Researcher: The target is an acyl-CoA dehydrogenase family protein from Mycobacteriaceae, with this sequence: FTGVAVAPASTSESATAARVNQLALAAVGAYADGLVSGALRLTADYVANRKQFGKPLSTFQTVAAQLAEVYIASRTIDLVAKSVVWGLSEGRDVDHDLGVLGYWVASQAPPAMQLCHHLHGGMGMDITYPMHRYYSTIKDLTRLLGGPSHRLDLVAIASAAQPGAAGRHADDLVGAQCS

The starting binder is a nanobody, numbered sequentially along its chain: QVQLVESGGGLVQAGDSLRLSCAASGRTDDIEAAGWFRQALGKEREFVAVIILKVGLTYYTDSVKGRFTISRDNAKNTVYLQMNSLKPEDTAVYYCARVERIINIMQPSPEEFDYWGQGTQVTVSS

Structure prediction before any mutation:
């Protein structure tokens, strides 16, 4: 930028704004990670202690499979969220991991919370029970992120900007998703 | 490295109970899951029970559901298998195992597990 003589303050303000945006997205991701983990713990405890037909809910195949789905979503979000925090603490470029985190939270956290809510039945609608707050807050965070379609568009744009990948960016994303 | 030591095996009568313990030592911070496997004479090692250590989520093979309970005490780095209503078909060497990253959460296979104990014999007589 020597020819433009971009003022250091202007460049510094732009870098500061980008850094603030990174930290805000990381904080939203970490918060969502905590909510999903908390909801999973609450739901796992609930189904282990509630009975239907004389057996704990956790012994039914459908319940067990739905809890495994929630656990996988929780573990995935947690891994990326922690990778982002570690990368920030090391001064690394976290833009890719932030995009992945935003997408995973927007796309996976709401369905996981819906499964947790479903597994609680009527208890999940009780406003004094924590499950209601977890579900509500995830919906709010997803709106702040712009939803899964928006986050996917951002990943596609970032992938298309990569050198040497321009010709395959859209086709690669569609092909991977169809596998 | 993680070192695992089983205890609690023995000879019992059908209908009796036993409690197996598996104490872990070494670096355990990165362990996601702990499980119990068993191997009857002349058979392959088979899955019995698994627990996701941080959240307490548990899964069992069909033949032990309702009779066996896996549990953990994270403060002691110890995992337990409470075996109730034992049958002669439960006779086997029981192994505890741990894995850093579990793939098949509901039906884990022995090949997924990184660390193994020495095994403890459980014999159930008629």
């Amino acid at each position: 930028f020597t020819g433009v003589a971009v003022a250091p303050a202007s460049t510094s303000e732009s870098a500061t704004a980008a850094r603030v945006n990174q930290l805000a997205l990381a904080a939203v991701g970490a918060y969502a990670d905590g909510l999903v983990s908390g909801a999973l713990r609450l739901t796992a405890d609930y189904v282990a202690n509630r009975k239907q037909f004389g057996k704990p809910l956790s012994t039914f195949q459908t319940v067990a499979a739905q809890l495994a789905e929630v656990y996988i979503a929780s573990r995935t979000i947690d891994l990326v969220a922690k990778s982002v925090v570690w990368g920030l603490s090391e001064g690394r470029d976290v833009d890719h991991d932030l995009g992945v985190l935003g997408y995973w939270v927007a796309s996976q956290a709401p369905p996981a919370m819906q499964l947790c809510h479903h597994l609680h039945g009527g208890m999940g609608m009780d406003i004094t029970y924590p499950m209601h707050r977890y579900y509500s807050t995830i919906k709010d965070l997803t709106r702040l992120l712009g939803g899964p379609s928006h986050r996917l568009d951002l990943v596609a744009i970032a992938s298309a900007a990569q050198p040497g990948a321009a010709g395959r960016h859209a086709d690669d994303l569609v092909g991977a998703q169809c596998s | 490295q993680v070192q695992l030591v089983e205890s609690g095996g023995g000879l019992v009568q059908a209908g009796d109970s036993l409690r197996l313990s598996c104490a872990a030592s070494g670096r355990t911070d990165d362990i996601e899951a702990a499980g119990w496997f068993r191997q009857a004479l002349g058979k392959e090692r088979e899955f019995v029970a698994v627990i996701i250590l941080k959240v307490g989520l548990t899964y069992y093979t069909d033949s032990v559901k309702g009779r066996f309970t896996i549990s953990r005490d994270n403060a002691k780095n110890t995992v337990y298998l409470q075996m109730n209503s034992l049958k002669p078909e439960d006779t086997a060497v029981y192994y505890c195992a741990r894995v850093e990253r579990i793939i098949n959460i509901m039906q884990p296979s022995p090949e997924e597990f990184d660390y193994w104990g020495q095994g403890t014999q459980v014999t159930v007589s008629s």

Where does it sit?

Modeller: Against a helical surface around the target's Y71. The binder's E32 in CDR1, I52, V55 and L57 in CDR2, and I105 in CDR3 all touch that ring. E32 also forms a salt bridge with target R75, while the binder's Y59 and M106 lie against target A64. Every structure and outcome here is computed, with no experiment behind it.

Researcher: Take V to S at position 99, a CDR3 residue with no lasting target contact. Does binding get better or worse?

Modeller: Better, the prediction says. Serine makes no contact either, so a smaller, polar residue may let the loop settle differently. The binder's Y59 gains contact with target A65 and A68, and its K65 with target Q61, though hydrogen bonds to target A64 and R75 are lost. This becomes the working design.

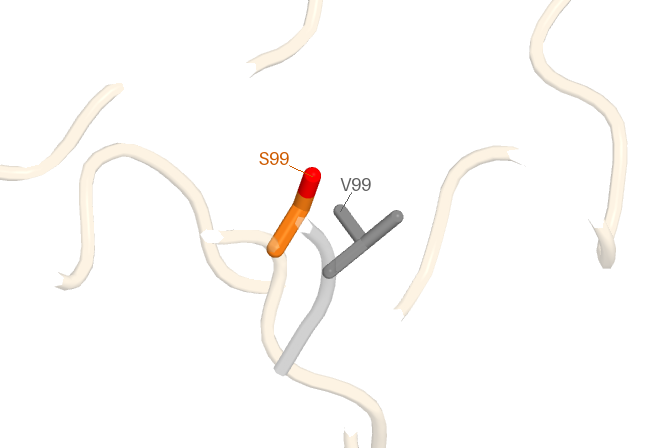
V to S at position 99, with the old side chain gray and the new one orange; target residues, blue in the close-ups, are too distant to appear. The close-ups each come from a single predicted structure, whose polar contacts are dashed; the description keeps to bonds found in a majority of the models.

Researcher: What would you anticipate from I to R at position 31, in CDR1? The isoleucine has no steady hold on the target.

Modeller: A steep predicted decline. The mutant cannot be placed on the target with confidence, so there are no contacts to explain it.

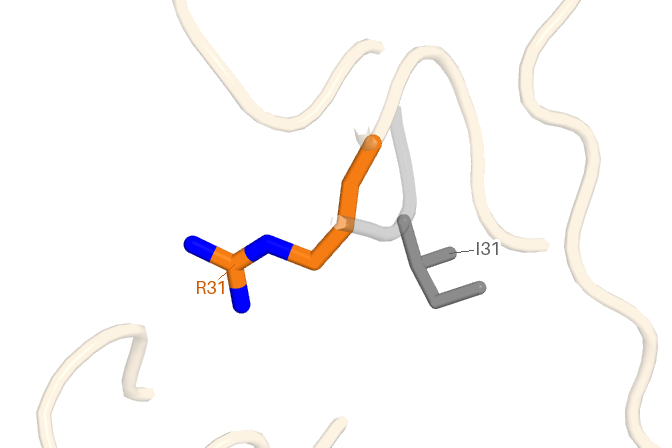
I to R at position 31, with no target residue near enough to draw.

Researcher: Now T to W at position 58 with R to Y at position 101. T58 grazes target A64. R101 forms a salt bridge with target D78, touches L79 and bonds to the backbone of R75, close to its positive charge. Harmful or helpful?

Modeller: Harmful, by prediction. W58 rests against target T59 and A64, while the binder's Y59 loses its packing with A64. Y101 touches target R75 and L79 and hydrogen-bonds to them and D78, but cannot form a salt bridge. That loss may matter, though the two changes cannot be separated.

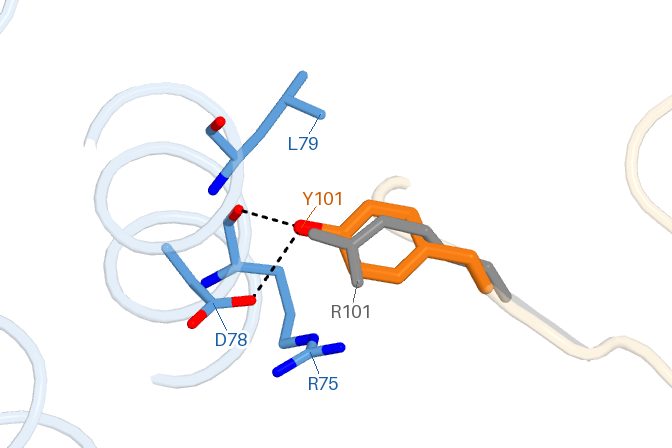
R to Y at position 101, beside target R75, D78 and L79.

Researcher: I52 in CDR2 leans on target Y71. Give a verdict on I to W at position 52: tighter, looser or the same?

Modeller: Much looser, as modelled, and no reliable pose emerges. Tryptophan is probably too bulky for the space beside that ring.

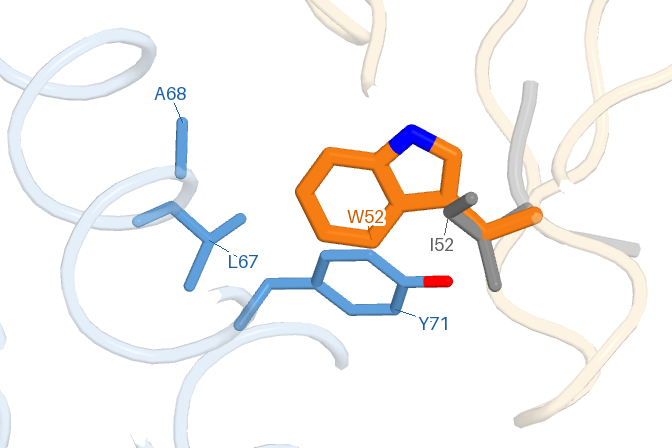
I to W at position 52, near target L67, A68 and Y71.

Researcher: In CDR3, I103 touches target I72 and R75, and M106 touches A68 and I72. Would you expect I to V at position 103 with M to L at position 106 to help?

Modeller: No, the pair should hinder engagement badly. Both new residues keep those partners, and L106 adds target E69. However, the binder's Y59 leaves target A68, and its R101 loses the backbone bond to target R75. Small changes in shape may unsettle neighbours, but neither change can be singled out.

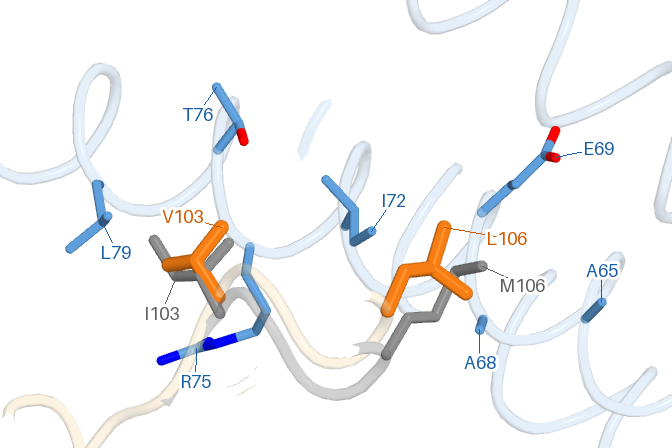
I to V at position 103 and M to L at position 106, with target residues including A68, E69, I72 and R75.

Researcher: Consider I to L at position 103 with Q to S at position 107. I103 still meets target I72 and R75, while Q107 has no regular partner. Better or worse?

Modeller: Far worse, most likely, with the binder's placement left uncertain. Both mutants lacking I103 fare poorly, which hints that its shape matters, but each carries a second change.

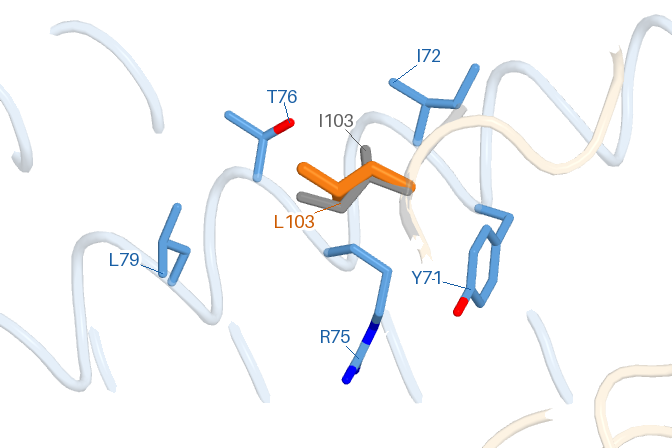
I to L at position 103, near target Y71, I72, R75, T76 and L79.

Researcher: What do you anticipate from I to A at position 52 with I to V at position 105? Both isoleucines touch target Y71, and I105 also touches A68.

Modeller: A large predicted decline, without a dependable pose. Shortening both side chains plausibly strips too much nonpolar surface from around Y71.

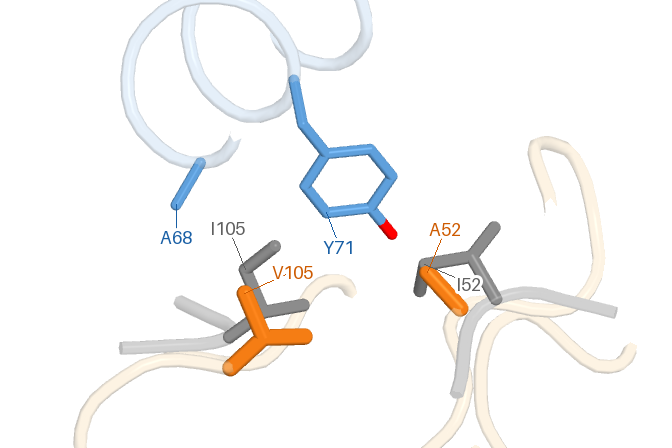
I to A at position 52 and I to V at position 105, beside target A68 and Y71.

Researcher: Is R to W at position 101 harmful or helpful? The arginine still has its salt bridge to target D78 and its contacts with R75 and L79.

Modeller: Very harmful, the prediction suggests, and the mutant finds no convincing position. Like tyrosine, tryptophan replaces a flexible, charged side chain with a rigid ring, which may suit the surface near D78 poorly.

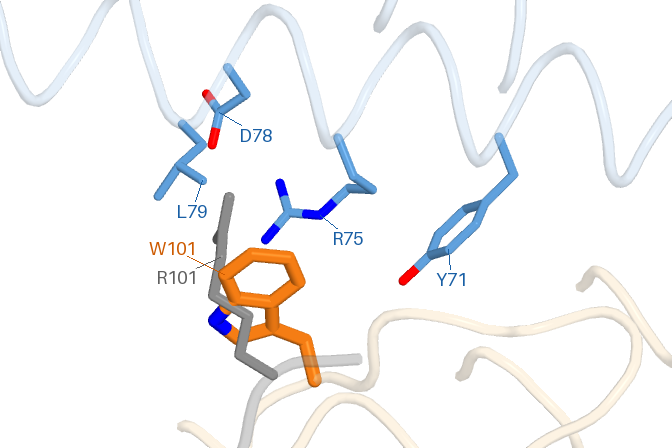
R to W at position 101, laid onto the earlier design's pose near target Y71, R75, D78 and L79.

Researcher: Your verdict on I to L at position 102 with I to T at position 105? The backbone of I102 hydrogen-bonds to target Y71, and I105 lies against A68 and Y71.

Modeller: Much looser, as computed, with no trustworthy pose. A smaller, polar threonine may be a poor partner for that nonpolar patch, though leucine at 102 could also be responsible.

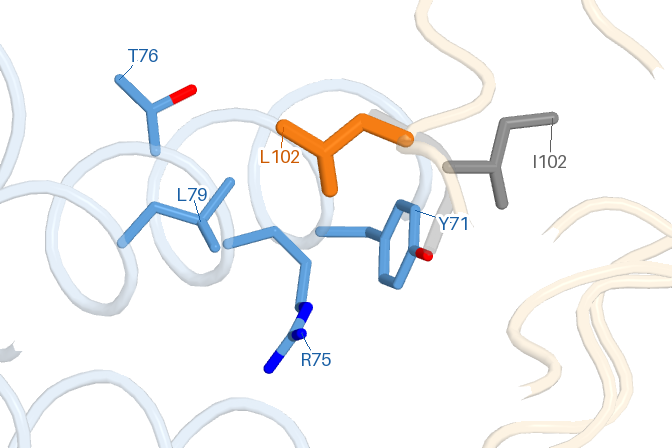
I to L at position 102, near target Y71, R75, T76 and L79.

Researcher: Would you expect I to R at position 31 with I to L at position 105 to help? I31 has no lasting contact, and I105 touches target A68 and Y71.

Modeller: Yes, it should help, and both changes enter the working design. The pose shifts: L105 keeps only A68, and R31 has no steady partner. The binder's E32 gains packing with target Y71 and R75, its K54 approaches target K82, and its Y59 and K65 give up their earlier gains. Since R31 alone fares badly, its effect seems to depend on the leucine.

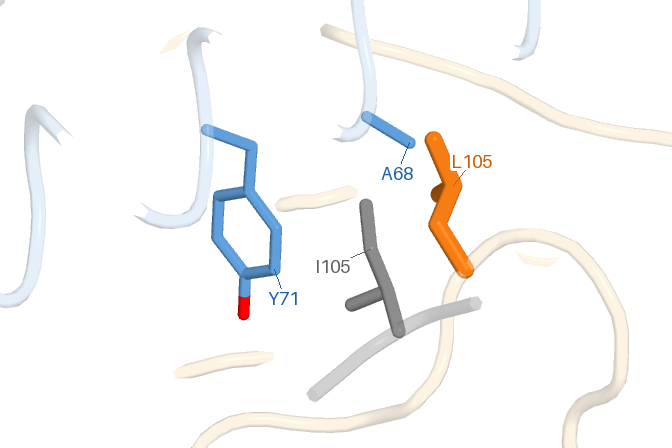
I to L at position 105, beside target A68 and Y71.

Researcher: L105 now touches just target A68. Does binding get better or worse with L to F at position 105?

Modeller: Far worse, most likely, and the model cannot settle on a placement. The ring may be too large for this spot against the helix.

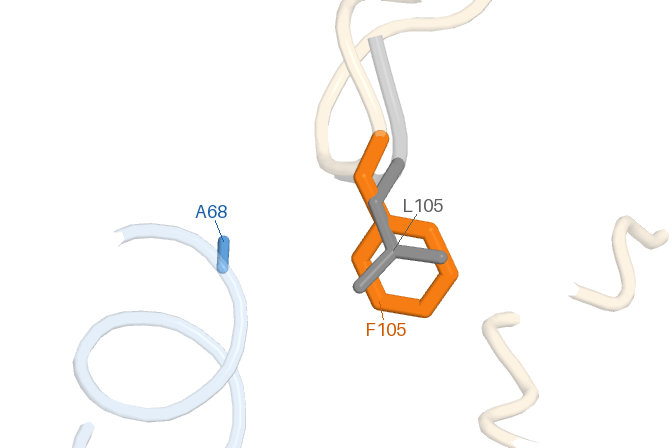
L to F at position 105, next to target A68.

Researcher: R31 still has no regular partner. What would you anticipate from R to I at position 31?

Modeller: A sharp predicted decline. Isoleucine makes no contact either. The binder's L105 gains target Y71, and its Y59 swaps a hydrogen bond to target Q61 for one to A64, while E32 loses its packing with target R75. So arginine matters alongside L105, perhaps by influencing the pose, although no direct contact explains it.

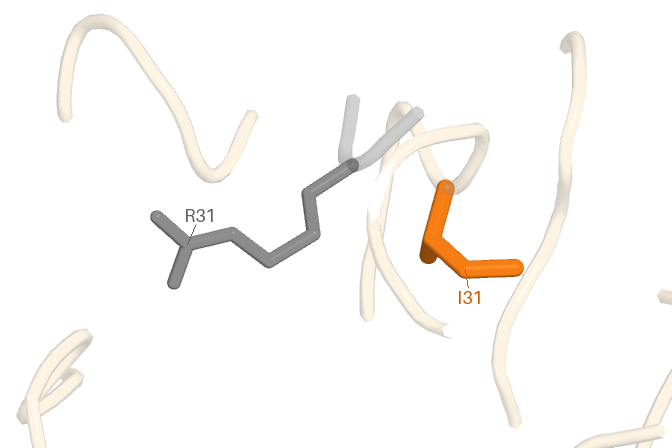
R to I at position 31, with no target residue close enough to show.

Researcher: K54 in CDR2 sits near another positive charge, target K82. Is K to H at position 54 harmful or helpful?

Modeller: Helpful, by prediction, so it joins the working design. H54 hydrogen-bonds to target S37 and makes a backbone hydrogen bond with R41. The pose shifts again: the binder's R31 forms salt bridges with target D33 and D78, while its E32 loses its bond to target Y71 and its packing with Y71 and R75. A mostly neutral histidine probably relieves repulsion while supplying a polar anchor.

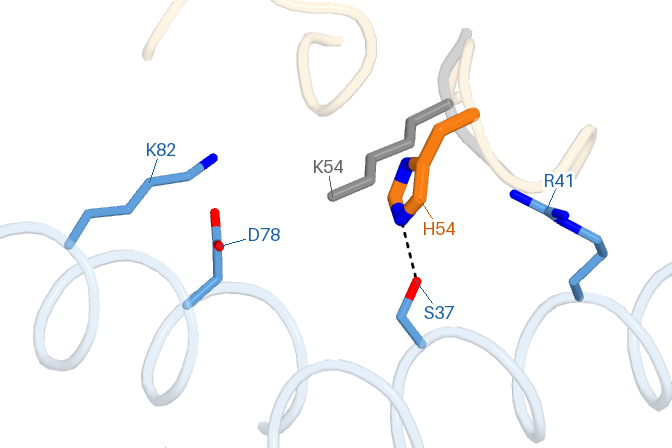
K to H at position 54, with target S37, R41, D78 and K82.

Researcher: Give a verdict on R to I at position 31 with R to N at position 101. R31 pairs with target D33 and D78, close to K82, while R101 now only brushes Y71 and R75.

Modeller: Much looser, as modelled, with no credible pose. Removing the salt bridges of R31 is the likelier cause, though the change at 101 may contribute.

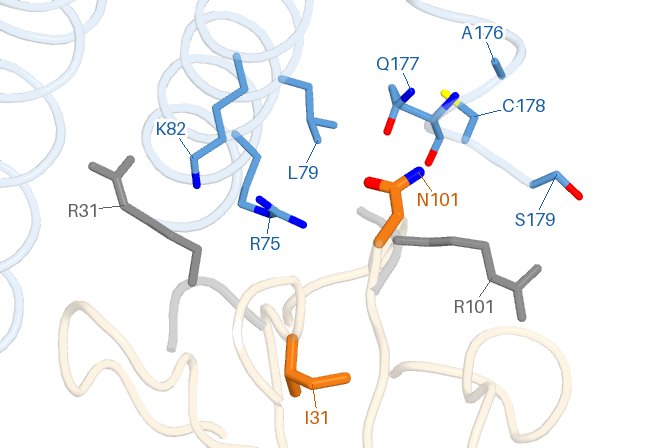
R to I at position 31 and R to N at position 101, laid onto the earlier design's pose, with target R75, L79, K82 and A176 to S179.

Researcher: H54 bonds to target S37 and R41. Would you expect H to A at position 54 to help?

Modeller: No, it should strongly hinder engagement. Alanine only skims R41, and both bonds vanish. The binder's I102 also trades target Y71 for T76. Alanine is uncharged too, so histidine apparently offers more than relief from repulsion.

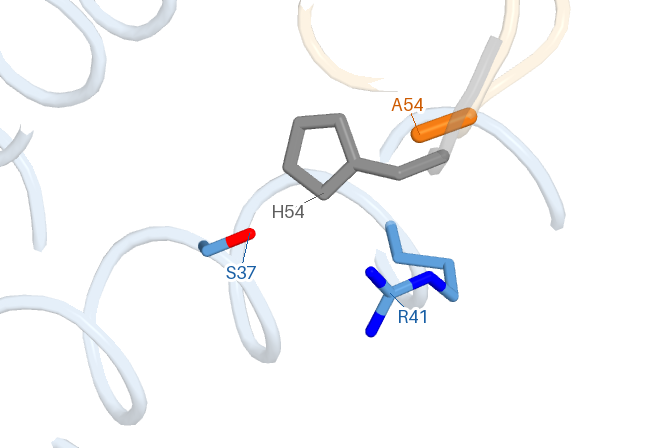
H to A at position 54, near target S37 and R41.

Researcher: M106 lies over target A64, A65 and A68. Is M to L at position 106 better or worse?

Modeller: Most likely neither. Leucine covers the same alanines, so a similar nonpolar side chain seems sufficient. This hints that V103 was the problem in the earlier pair, but the pose has since moved. The working design keeps methionine.

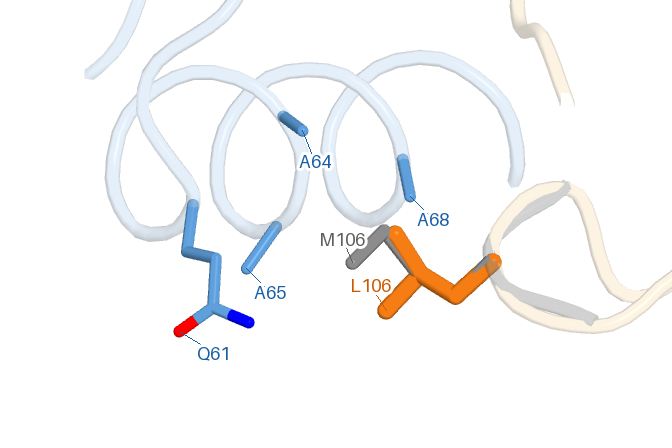
M to L at position 106, with target Q61, A64, A65 and A68.

Researcher: What do you anticipate from I to V at position 52, which still touches target Y71?

Modeller: Essentially no predicted change. Valine keeps that contact, so slight shortening appears tolerable. The binder's I102 gains target I72 and T76, and its D29 nears the like charge of target D78. Isoleucine stays.

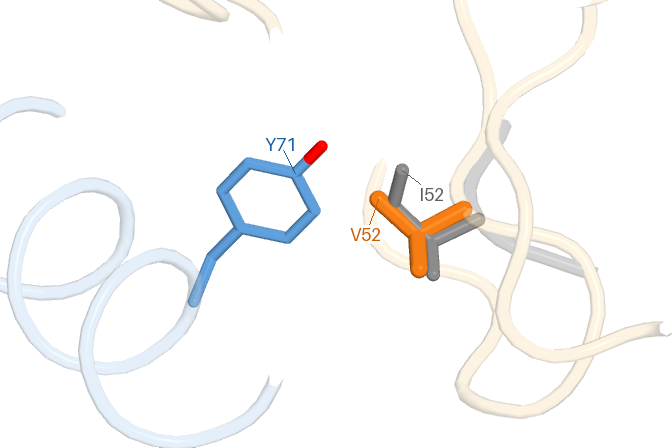
I to V at position 52, beside target Y71.

Researcher: In this pose, L105 touches target A68 and Y71. Is L to F at position 105 harmful or helpful here?

Modeller: Harmful, by prediction, though less severely than before. F105 keeps both partners and the binder's I103 gains packing with Y71, but its Y59 loses hydrogen bonds to the backbone of target A64 and A68. The larger ring may nudge that neighbour out of place.

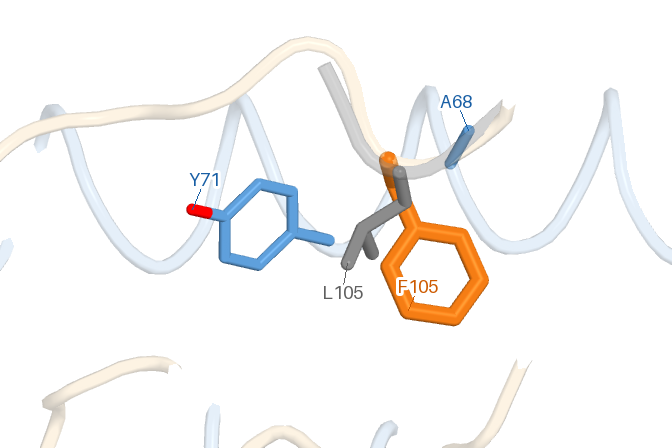
L to F at position 105, against target A68 and Y71.

Researcher: Which design is best overall?

Modeller: The working design carrying R31, H54, S99 and L105. It is predicted to bind far better than the start, with a confidently modelled interface. Its sequence is: QVQLVESGGGLVQAGDSLRLSCAASGRTDDREAAGWFRQALGKEREFVAVIILHVGLTYYTDSVKGRFTISRDNAKNTVYLQMNSLKPEDTAVYYCARSERIINLMQPSPEEFDYWGQGTQVTVSS

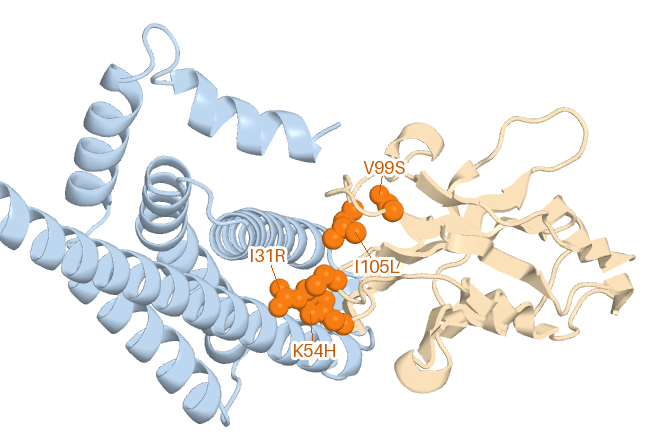
The final complex, with the target pale blue, the binder pale orange and the side chains that differ from the start as orange spheres.

Researcher: What does this target want from a binder?

Modeller: The predictions favor medium-sized nonpolar side chains at the centre. The binder's I52, I102 and L105 surround target Y71, while V55 covers target L40 and R41, L57 covers A44 and L67, and M106 covers A64, A65 and A68. Valine is tolerated at 52, and leucine at 106.

Around that core, they favor matched polar partners: binder H54 with target S37 and R41, binder R31 with target D33 and D78, binder D29 with target K82, and binder Y59 with the backbone of target A64 and A68. Serine at 99 appears to help indirectly.

They disfavor tryptophan at 52 or 101, phenylalanine at 105, lysine or alanine at 54, and shortening 52 and 105 together. Arginine at 31 is favored only in the designs that also carry L105, so those positions are best judged as a pair.